Mutating a nanobody against a probable uroporphyrin-III c-methyltransferase

The target is a probable uroporphyrin-III c-methyltransferase, possibly a single domain of it: MAKVGVRVKVKRIYWPRDPDDGPWVLVERLWPRGVRRGSVDLWMKEAAPSPELRKWFSHDPSKWEEFRTRYLEELSRNPAVEELLEIARRGNVTLVYSARDEEHNGAVVLREFLEKALEG

The starting binder is a nanobody (VHH): QVQLQESGGGLVQAGGSLRLSCAASGNLLSLKLVGWYRQAPGKERELVASILFGILTRYADSVKGRFTISRDNAKNTVYLQMNSLKPEDTAVYYCAAADFVELSTPFGSEERYDYWGQGTQVTVSS

In silico complex, binder last:
Amino acid sequence: MAKVGVRVKVKRIYWPRDPDDGPWVLVERLWPRGVRRGSVDLWMKEAAPSPELRKWFSHDPSKWEEFRTRYLEELSRNPAVEELLEIARRGNVTLVYSARDEEHNGAVVLREFLEKALEG
Amino acid sequence: QVQLQESGGGLVQAGGSLRLSCAASGNLLSLKLVGWYRQAPGKERELVASILFGILTRYADSVKGRFTISRDNAKNTVYLQMNSLKPEDTAVYYCAAADFVELSTPFGSEERYDYWGQGTQVTVSS
Repeated sequence: MAKVGVRVKVKRIYWPRDPDDGPWVLVERLWPRGVRRGSVDLWMKEAAPSPELRKWFSHDPSKWEEFRTRYLEELSRNPAVEELLEIARRGNVTLVYSARDEEHNGAVVLREFLEKALEG
Repeated sequence: QVQLQESGGGLVQAGGSLRLSCAASGNLLSLKLVGWYRQAPGKERELVASILFGILTRYADSVKGRFTISRDNAKNTVYLQMNSLKPEDTAVYYCAAADFVELSTPFGSEERYDYWGQGTQVTVSS
């Protein structure tokens, strides 16, 4: 059963923080343009989609289902996500992304992965 | 600039306890990662315990079950409670902190920390 009061949120990094967001976690390999260092609490670039997958996807919604499938497979084999999962077990976290597409980005897939792992 | 001040070190007999304190000059809530390191004579400095976002604690195997890291936001202080002390725990203990964490480096890497205290001596006699 999922823990009461633990939530994985997804927000665009340019939006304001809310009091219940918990740590803001950037999971992108490149630091977004125009974002101050203090805007996030944690940068976990090793948990982001591989450079090859990110380049292939290039924010193209027509490639979404294949991107999602491939990124979930990358996450399943990626030891870097363990520290993020431990953080998420203890309290709210917010995954932040820079893309304009709110529905088709790596943070959405990562939230899905974490939520499934938190159920077990 | 954040400044860290350790206190609570001293001489204690084996089996005894000490509590180290690390007071921060700025807002402790802005410090995302706080850790305690120690350096024994002739040895490399090593991570003893860390607390990330005030909730996720980690410990070196050599101190697990004996040491506890905690954070008191009201007092702007992080503690290291050290129980069942052994002569092998004799070292200078350093508080370290970061207000931004990049996890591209291994756990325990000093590169994760931006601010360091001057250290406090703990001596455990047999």

Residues are numbered sequentially along each chain, not by an antibody scheme. All structures and binding effects described here are computed, and none has been measured.

The site on the target includes the strand residue P23, the loop residue W31, helical R37, a stretch from V40 to E46, and a helix bearing E83, L84, E86, I87 and R90. The nanobody's CDR3 runs along the stretch, where its V101 and L103 make backbone hydrogen bonds. CDR2 faces P23 and the helix, while K32 of CDR1 pairs with target D41. Every mutation is in the binder, and each mutant is compared with the baseline, the best design up to that point.

F53P is predicted to strengthen binding. The CDR2 phenylalanine lies against target P23, D41, L42 and I87, whereas proline makes no lasting contact. Its neighbors adjust, with binder L52 moving onto target L42 and binder I55 onto P23 and I87. The aromatic ring may be an awkward fit that the loop does better without. This mutant becomes the baseline.

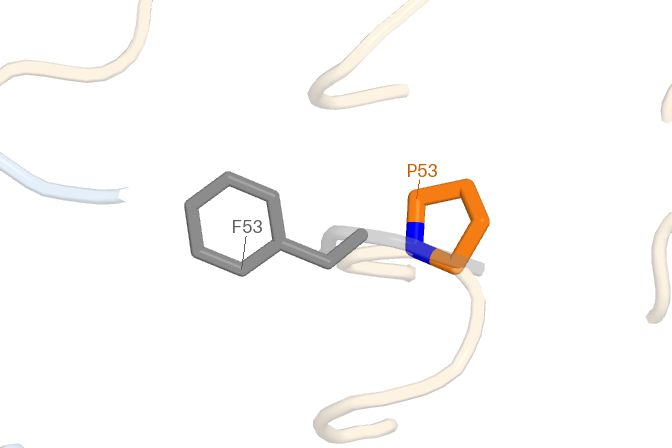
F53P, with the earlier binder overlaid on the new pose and no target residue near enough to draw; in close-ups the old side chain is gray, the new one orange and target residues blue. Dashes in these pictures mark polar contacts in a single prediction; some don't hold up in repeat predictions, and the text doesn't count them.

L52D+S104H is predicted to weaken binding greatly. In the baseline, L52 of CDR2 rests on target L42, and S104 of CDR3 on target K45 and E46. The mutant cannot be placed reliably, so its contacts are unknown. A charge beside L42 or a bulky ring at 104 could be responsible. Neither is kept.

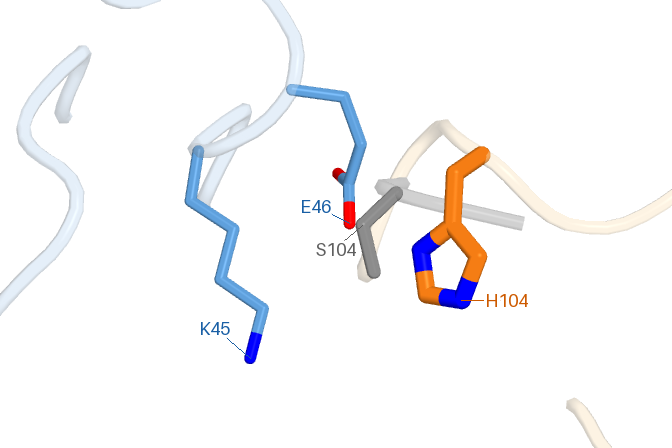
S104H beside target K45 and E46.

With F107P, predicted affinity is higher. This CDR3 phenylalanine has no persistent contact, proline only grazes target E83, and binder L103 loses its packing against E83. Contacts do not explain the gain, although proline may stiffen the loop in a useful shape. F107P joins the baseline.

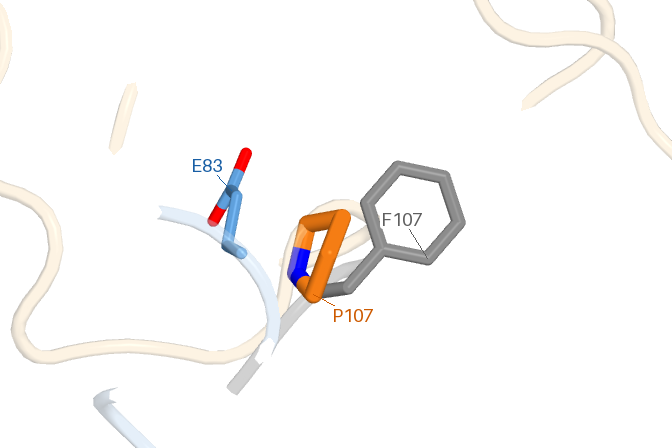
F107P near target E83.

L103W+R112T, both in CDR3, is predicted to impair binding severely. Tryptophan preserves leucine's packing on target L42 and M44 and its backbone bond to W43, and adds a hydrogen bond to E83. Threonine, however, gives up the salt bridge from R112 to target E83, and binder R58 loses its bridge to E86. Lost charge pairing is a plausible cause, though the larger ring may also contribute. The pair is discarded.

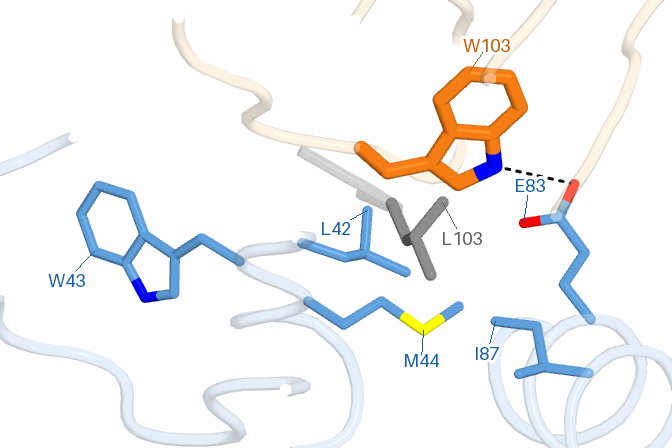
L103W among target L42, W43, M44, E83 and I87.

P53L+F100L is predicted to improve binding. Leucine at 53 refills the space against target P23, D41, L42 and I87. In CDR3, leucine at 100 keeps phenylalanine's contacts with target W31, R37 and W43 and also reaches V40 and L42. A branched aliphatic chain may settle into these largely nonpolar patches better than a flat ring does, but this mutant cannot apportion the credit. Both mutations are carried forward.

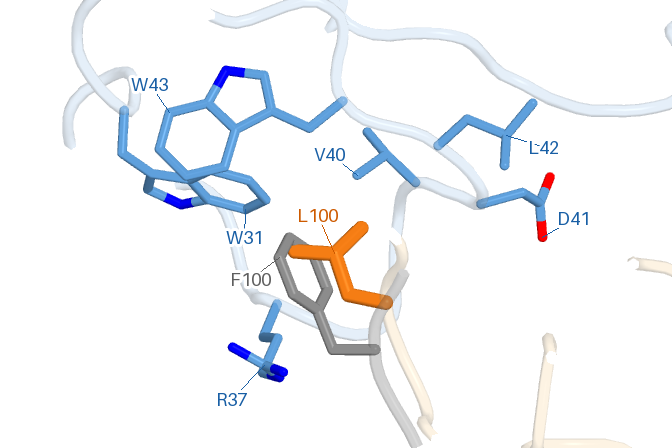
F100L with target W31, R37 and V40 through W43.

For V101W, predicted affinity is much lower. Valine touches the target through its backbone bond to W43. Tryptophan retains that bond and adds packing on target L42 and E83, but binder L103 loses target L84, and binder D114 loses its salt bridge to R37. The ring probably crowds the center of the interface. Valine stays.

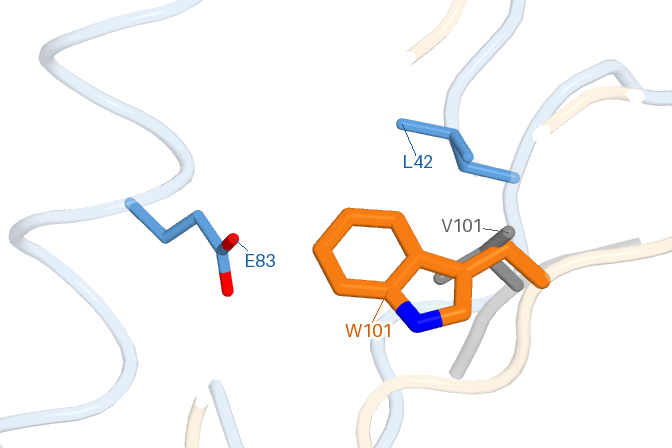
V101W against target L42 and E83.

P107K leaves predicted binding about the same. Where proline only brushes target E83, lysine lies against it and forms a salt bridge with E86. The new attraction may be offset by the cost of ordering a flexible side chain, or by the loss of proline's rigidity. The baseline keeps proline.

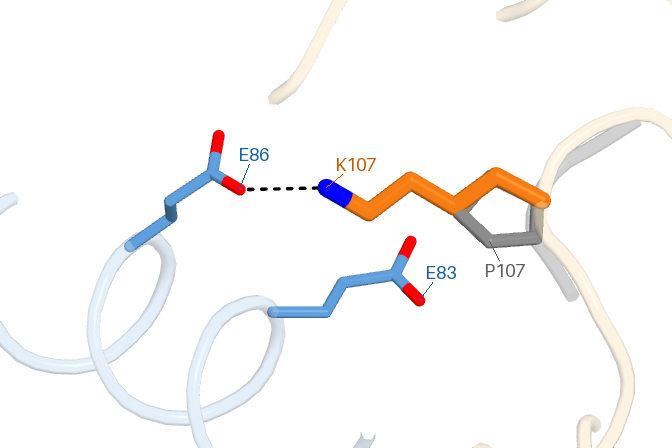
P107K with target E83 and E86.

The reversion L100F is predicted to weaken binding. Phenylalanine still meets target W31, R37 and W43 but misses V40 and L42, and binder D99 and D114 both lose their salt bridges to R37. Because this mutation stands alone, it shows that the predictions prefer leucine at 100, which is retained.

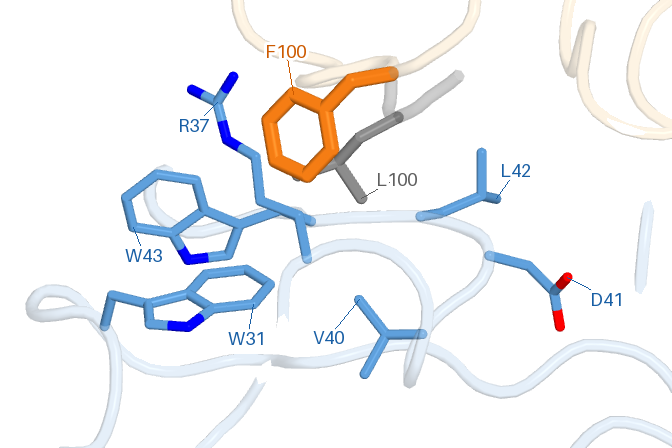
L100F with target W31, R37 and V40 through W43.

L56H makes little difference to predicted affinity. The CDR2 leucine touches target E86, while histidine shifts to I87 and R90. Binder I55 meanwhile loses its packing and backbone bond to R90. One set of helix contacts seems to be traded for another, and L56 remains.

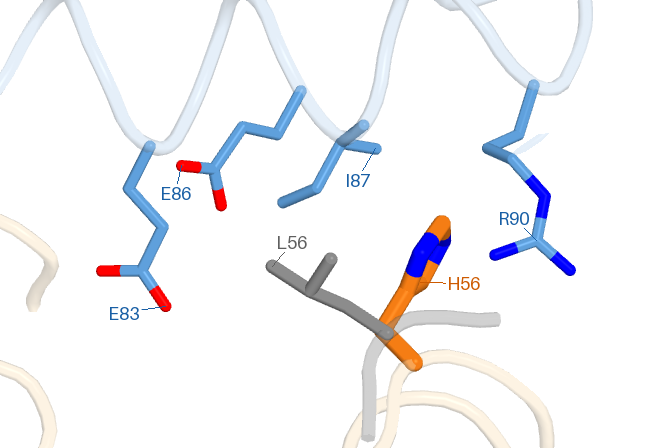
L56H beside target E83, E86, I87 and R90.

L56T+L103E is predicted to impair binding sharply. Threonine maintains the contact with target E86. Glutamate at 103 keeps the backbone bond to W43 and the contact with M44, but leaves target L42, E83 and L84 for E46 and A80. An acid is probably ill suited to a nonpolar patch flanked by glutamates, although the threonine cannot be cleared. The baseline is unchanged.

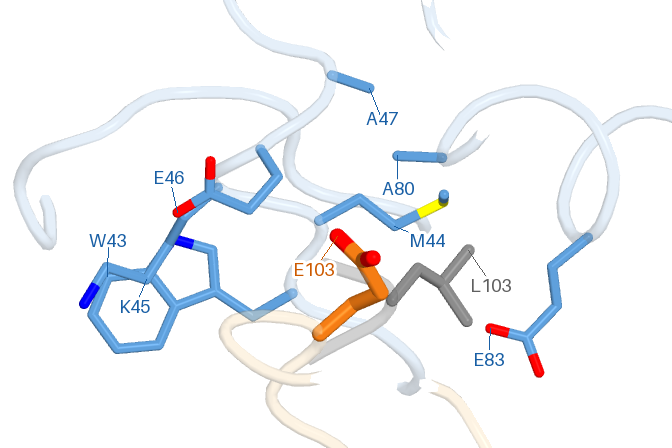
L103E with target W43 through A47, A80 and E83.

K32F+L103M also gives a much lower predicted affinity. Phenylalanine touches target D41 but cannot reproduce lysine's salt bridge. Methionine keeps leucine's packing on target L42, M44 and E83, yet loses L84 and the backbone bond to W43. Nonpolar character alone may not be enough at 103, though either mutation could account for the drop. Both are dropped.

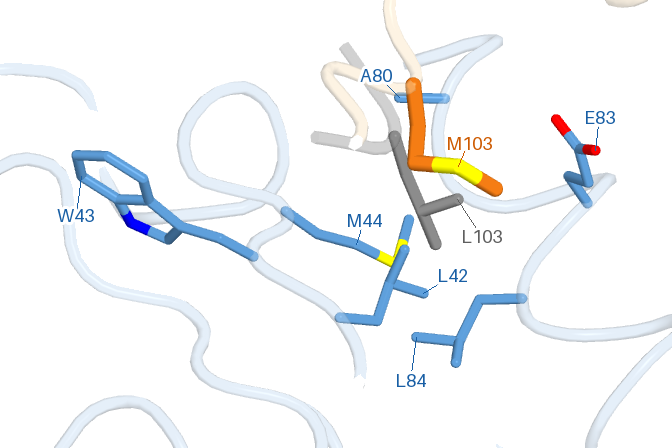
L103M among target L42, W43, M44, A80, E83 and L84.

L103Y+S104Q is predicted to weaken binding markedly. Tyrosine holds the backbone bond to target W43 and touches M44 and E83, but not L42 or L84. Glutamine only skims target E46, where serine both packs and hydrogen bonds to the backbone. The larger side chains seem to fit this part of CDR3 less closely, and neither is adopted.

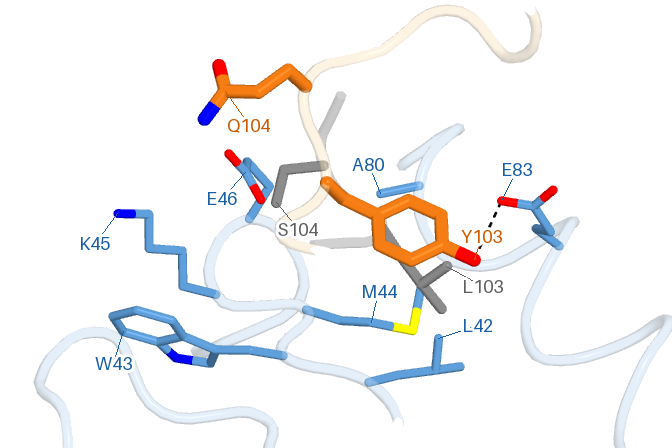
L103Y+S104Q with target L42 through E46, A80 and E83.

Predicted binding is essentially unchanged by D99P+L100M. Proline removes the salt bridge from 99 to target R37, and the one from binder D114 goes too. Methionine retains target W31, V40 and W43, exchanging R37 and L42 for D41, while binder V101 gains a backbone bond to D41. The R37 bridges thus appear dispensable, or at least replaceable. The baseline stands.

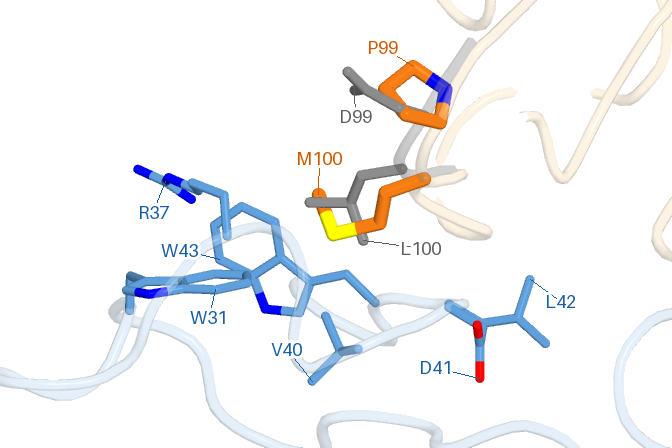
D99P+L100M with target W31, R37 and V40 through W43.

K32V+I55R is predicted to strengthen binding. Valine still touches target D41, without the salt bridge. At 55, isoleucine contacts only target R90, through packing and a backbone bond. Arginine keeps both, extends across P23 and G91, and hydrogen bonds to the backbone of I87, G91 and N92. Its guanidinium group is well suited to the carbonyls exposed where a helix ends, which makes it the likelier source of the gain, though it is not tested alone. The pair enters the baseline.

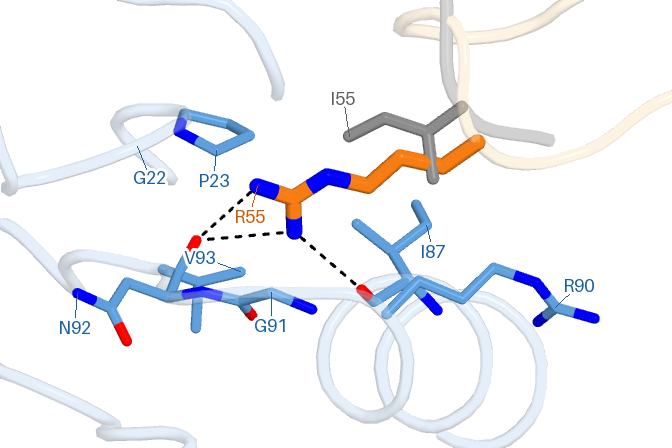
I55R with target G22, P23, I87 and R90 through V93.

With L53M+L100R, predicted affinity is lower. Methionine at 53 exchanges target I87 for D41, and binder L56 loses I87 and R90. Arginine at 100 keeps target W31 and V40 and bonds to the backbone of R37, but it leaves D41 and L42 and brings a positive charge close to that of R37. Repulsion and poorer packing may both contribute. The two leucines stay.

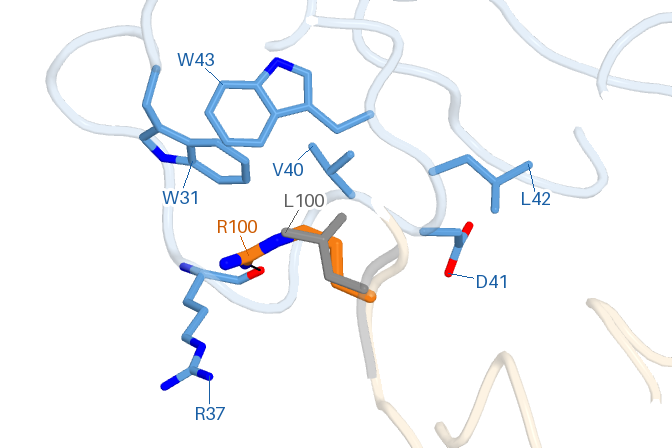
L100R with target W31, R37 and V40 through W43.

R112S is predicted to impair binding severely. Arginine forms a salt bridge with target E83, whereas serine makes no stable contact. Little else changes, so this charge pair appears to be a major anchor, and its loss could be enough to explain L103W+R112T. R112 is retained.

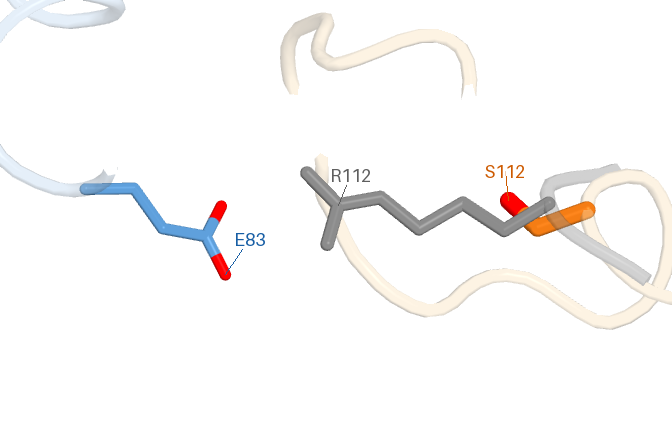
R112S near target E83.

V32Y+R112D is predicted to weaken binding drastically. The baseline has V32 against target D41 and R112 paired with target E83, but the mutant yields no dependable pose. Aspartate would replace that attraction with repulsion, and the tyrosine's share is unknown. Neither mutation is kept.

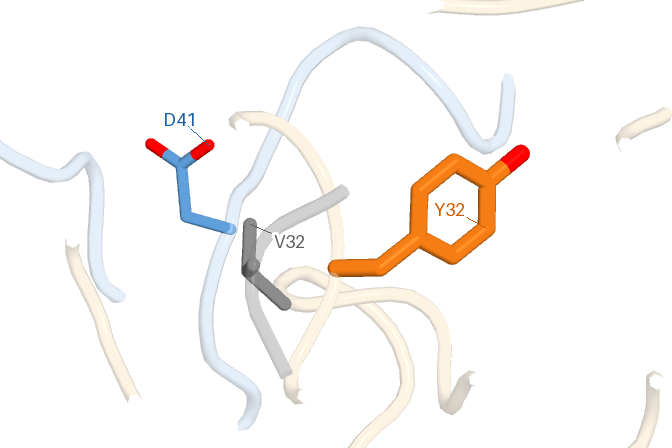
V32Y beside target D41, with the mutant overlaid on the baseline's pose.

For V101H, predicted affinity is far lower. Histidine preserves valine's backbone bonds to target D41 and W43, and adds packing on L42 and a hydrogen bond to E83. These contacts do not account for the loss. As with tryptophan, a ring may be too bulky here, or less able than valine to support an extended backbone. The baseline keeps V101.

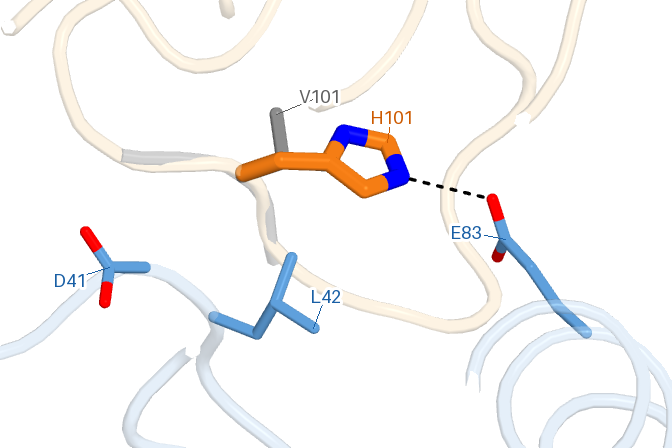
V101H with target D41, L42 and E83.

The best design is therefore the baseline established by K32V+I55R. Relative to the start it carries K32V+F53L+I55R+F100L+F107P, its predicted affinity is much higher, and its interface is modelled with confidence: QVQLQESGGGLVQAGGSLRLSCAASGNLLSLVLVGWYRQAPGKERELVASILLGRLTRYADSVKGRFTISRDNAKNTVYLQMNSLKPEDTAVYYCAAADLVELSTPPGSEERYDYWGQGTQVTVSS

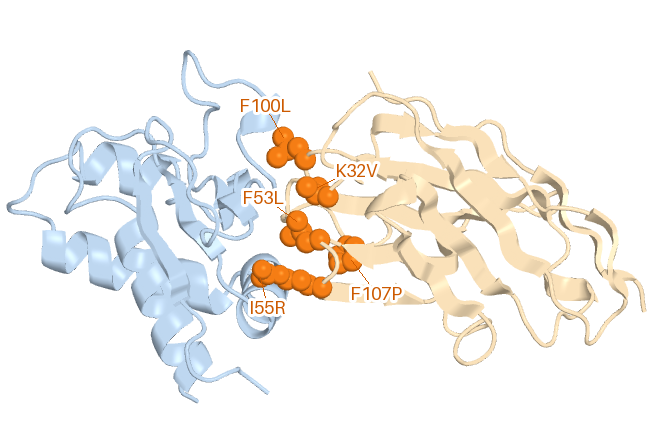
The final complex, with the target pale blue, the binder pale orange and the side chains that differ from the start as orange spheres.

Against this target, the predictions favor a CDR3 that pairs its backbone with target D41 and W43 and presents modest aliphatic side chains. Leucine at binder position 100 suits the patch around target W31, V40 and L42, and valine at 101 does much better than either ring tried. Leucine at 103 spans target L42, M44 and L84. Every mutant replacing it fares much worse, although each also carries a second mutation. Arginine at 112, paired with target E83, is the best supported charge interaction, while the salt bridges to target D41, R37 and E86 seem to matter less.

In CDR2, the favored design has leucines at 52 and 53 on the nonpolar surface around target I87, and arginine at 55 to reach the backbone at the end of the helix. Position 107 does better with proline than with phenylalanine, and both it and position 56 tolerate some change. The predictions argue against rings at 100 and 101 and against losing the arginine at 112. With less certainty, they also disfavor charges at 52, 100 and 103 and larger side chains at 104. Added contacts alone are a poor guide, since several mutants gain them while predicted affinity falls.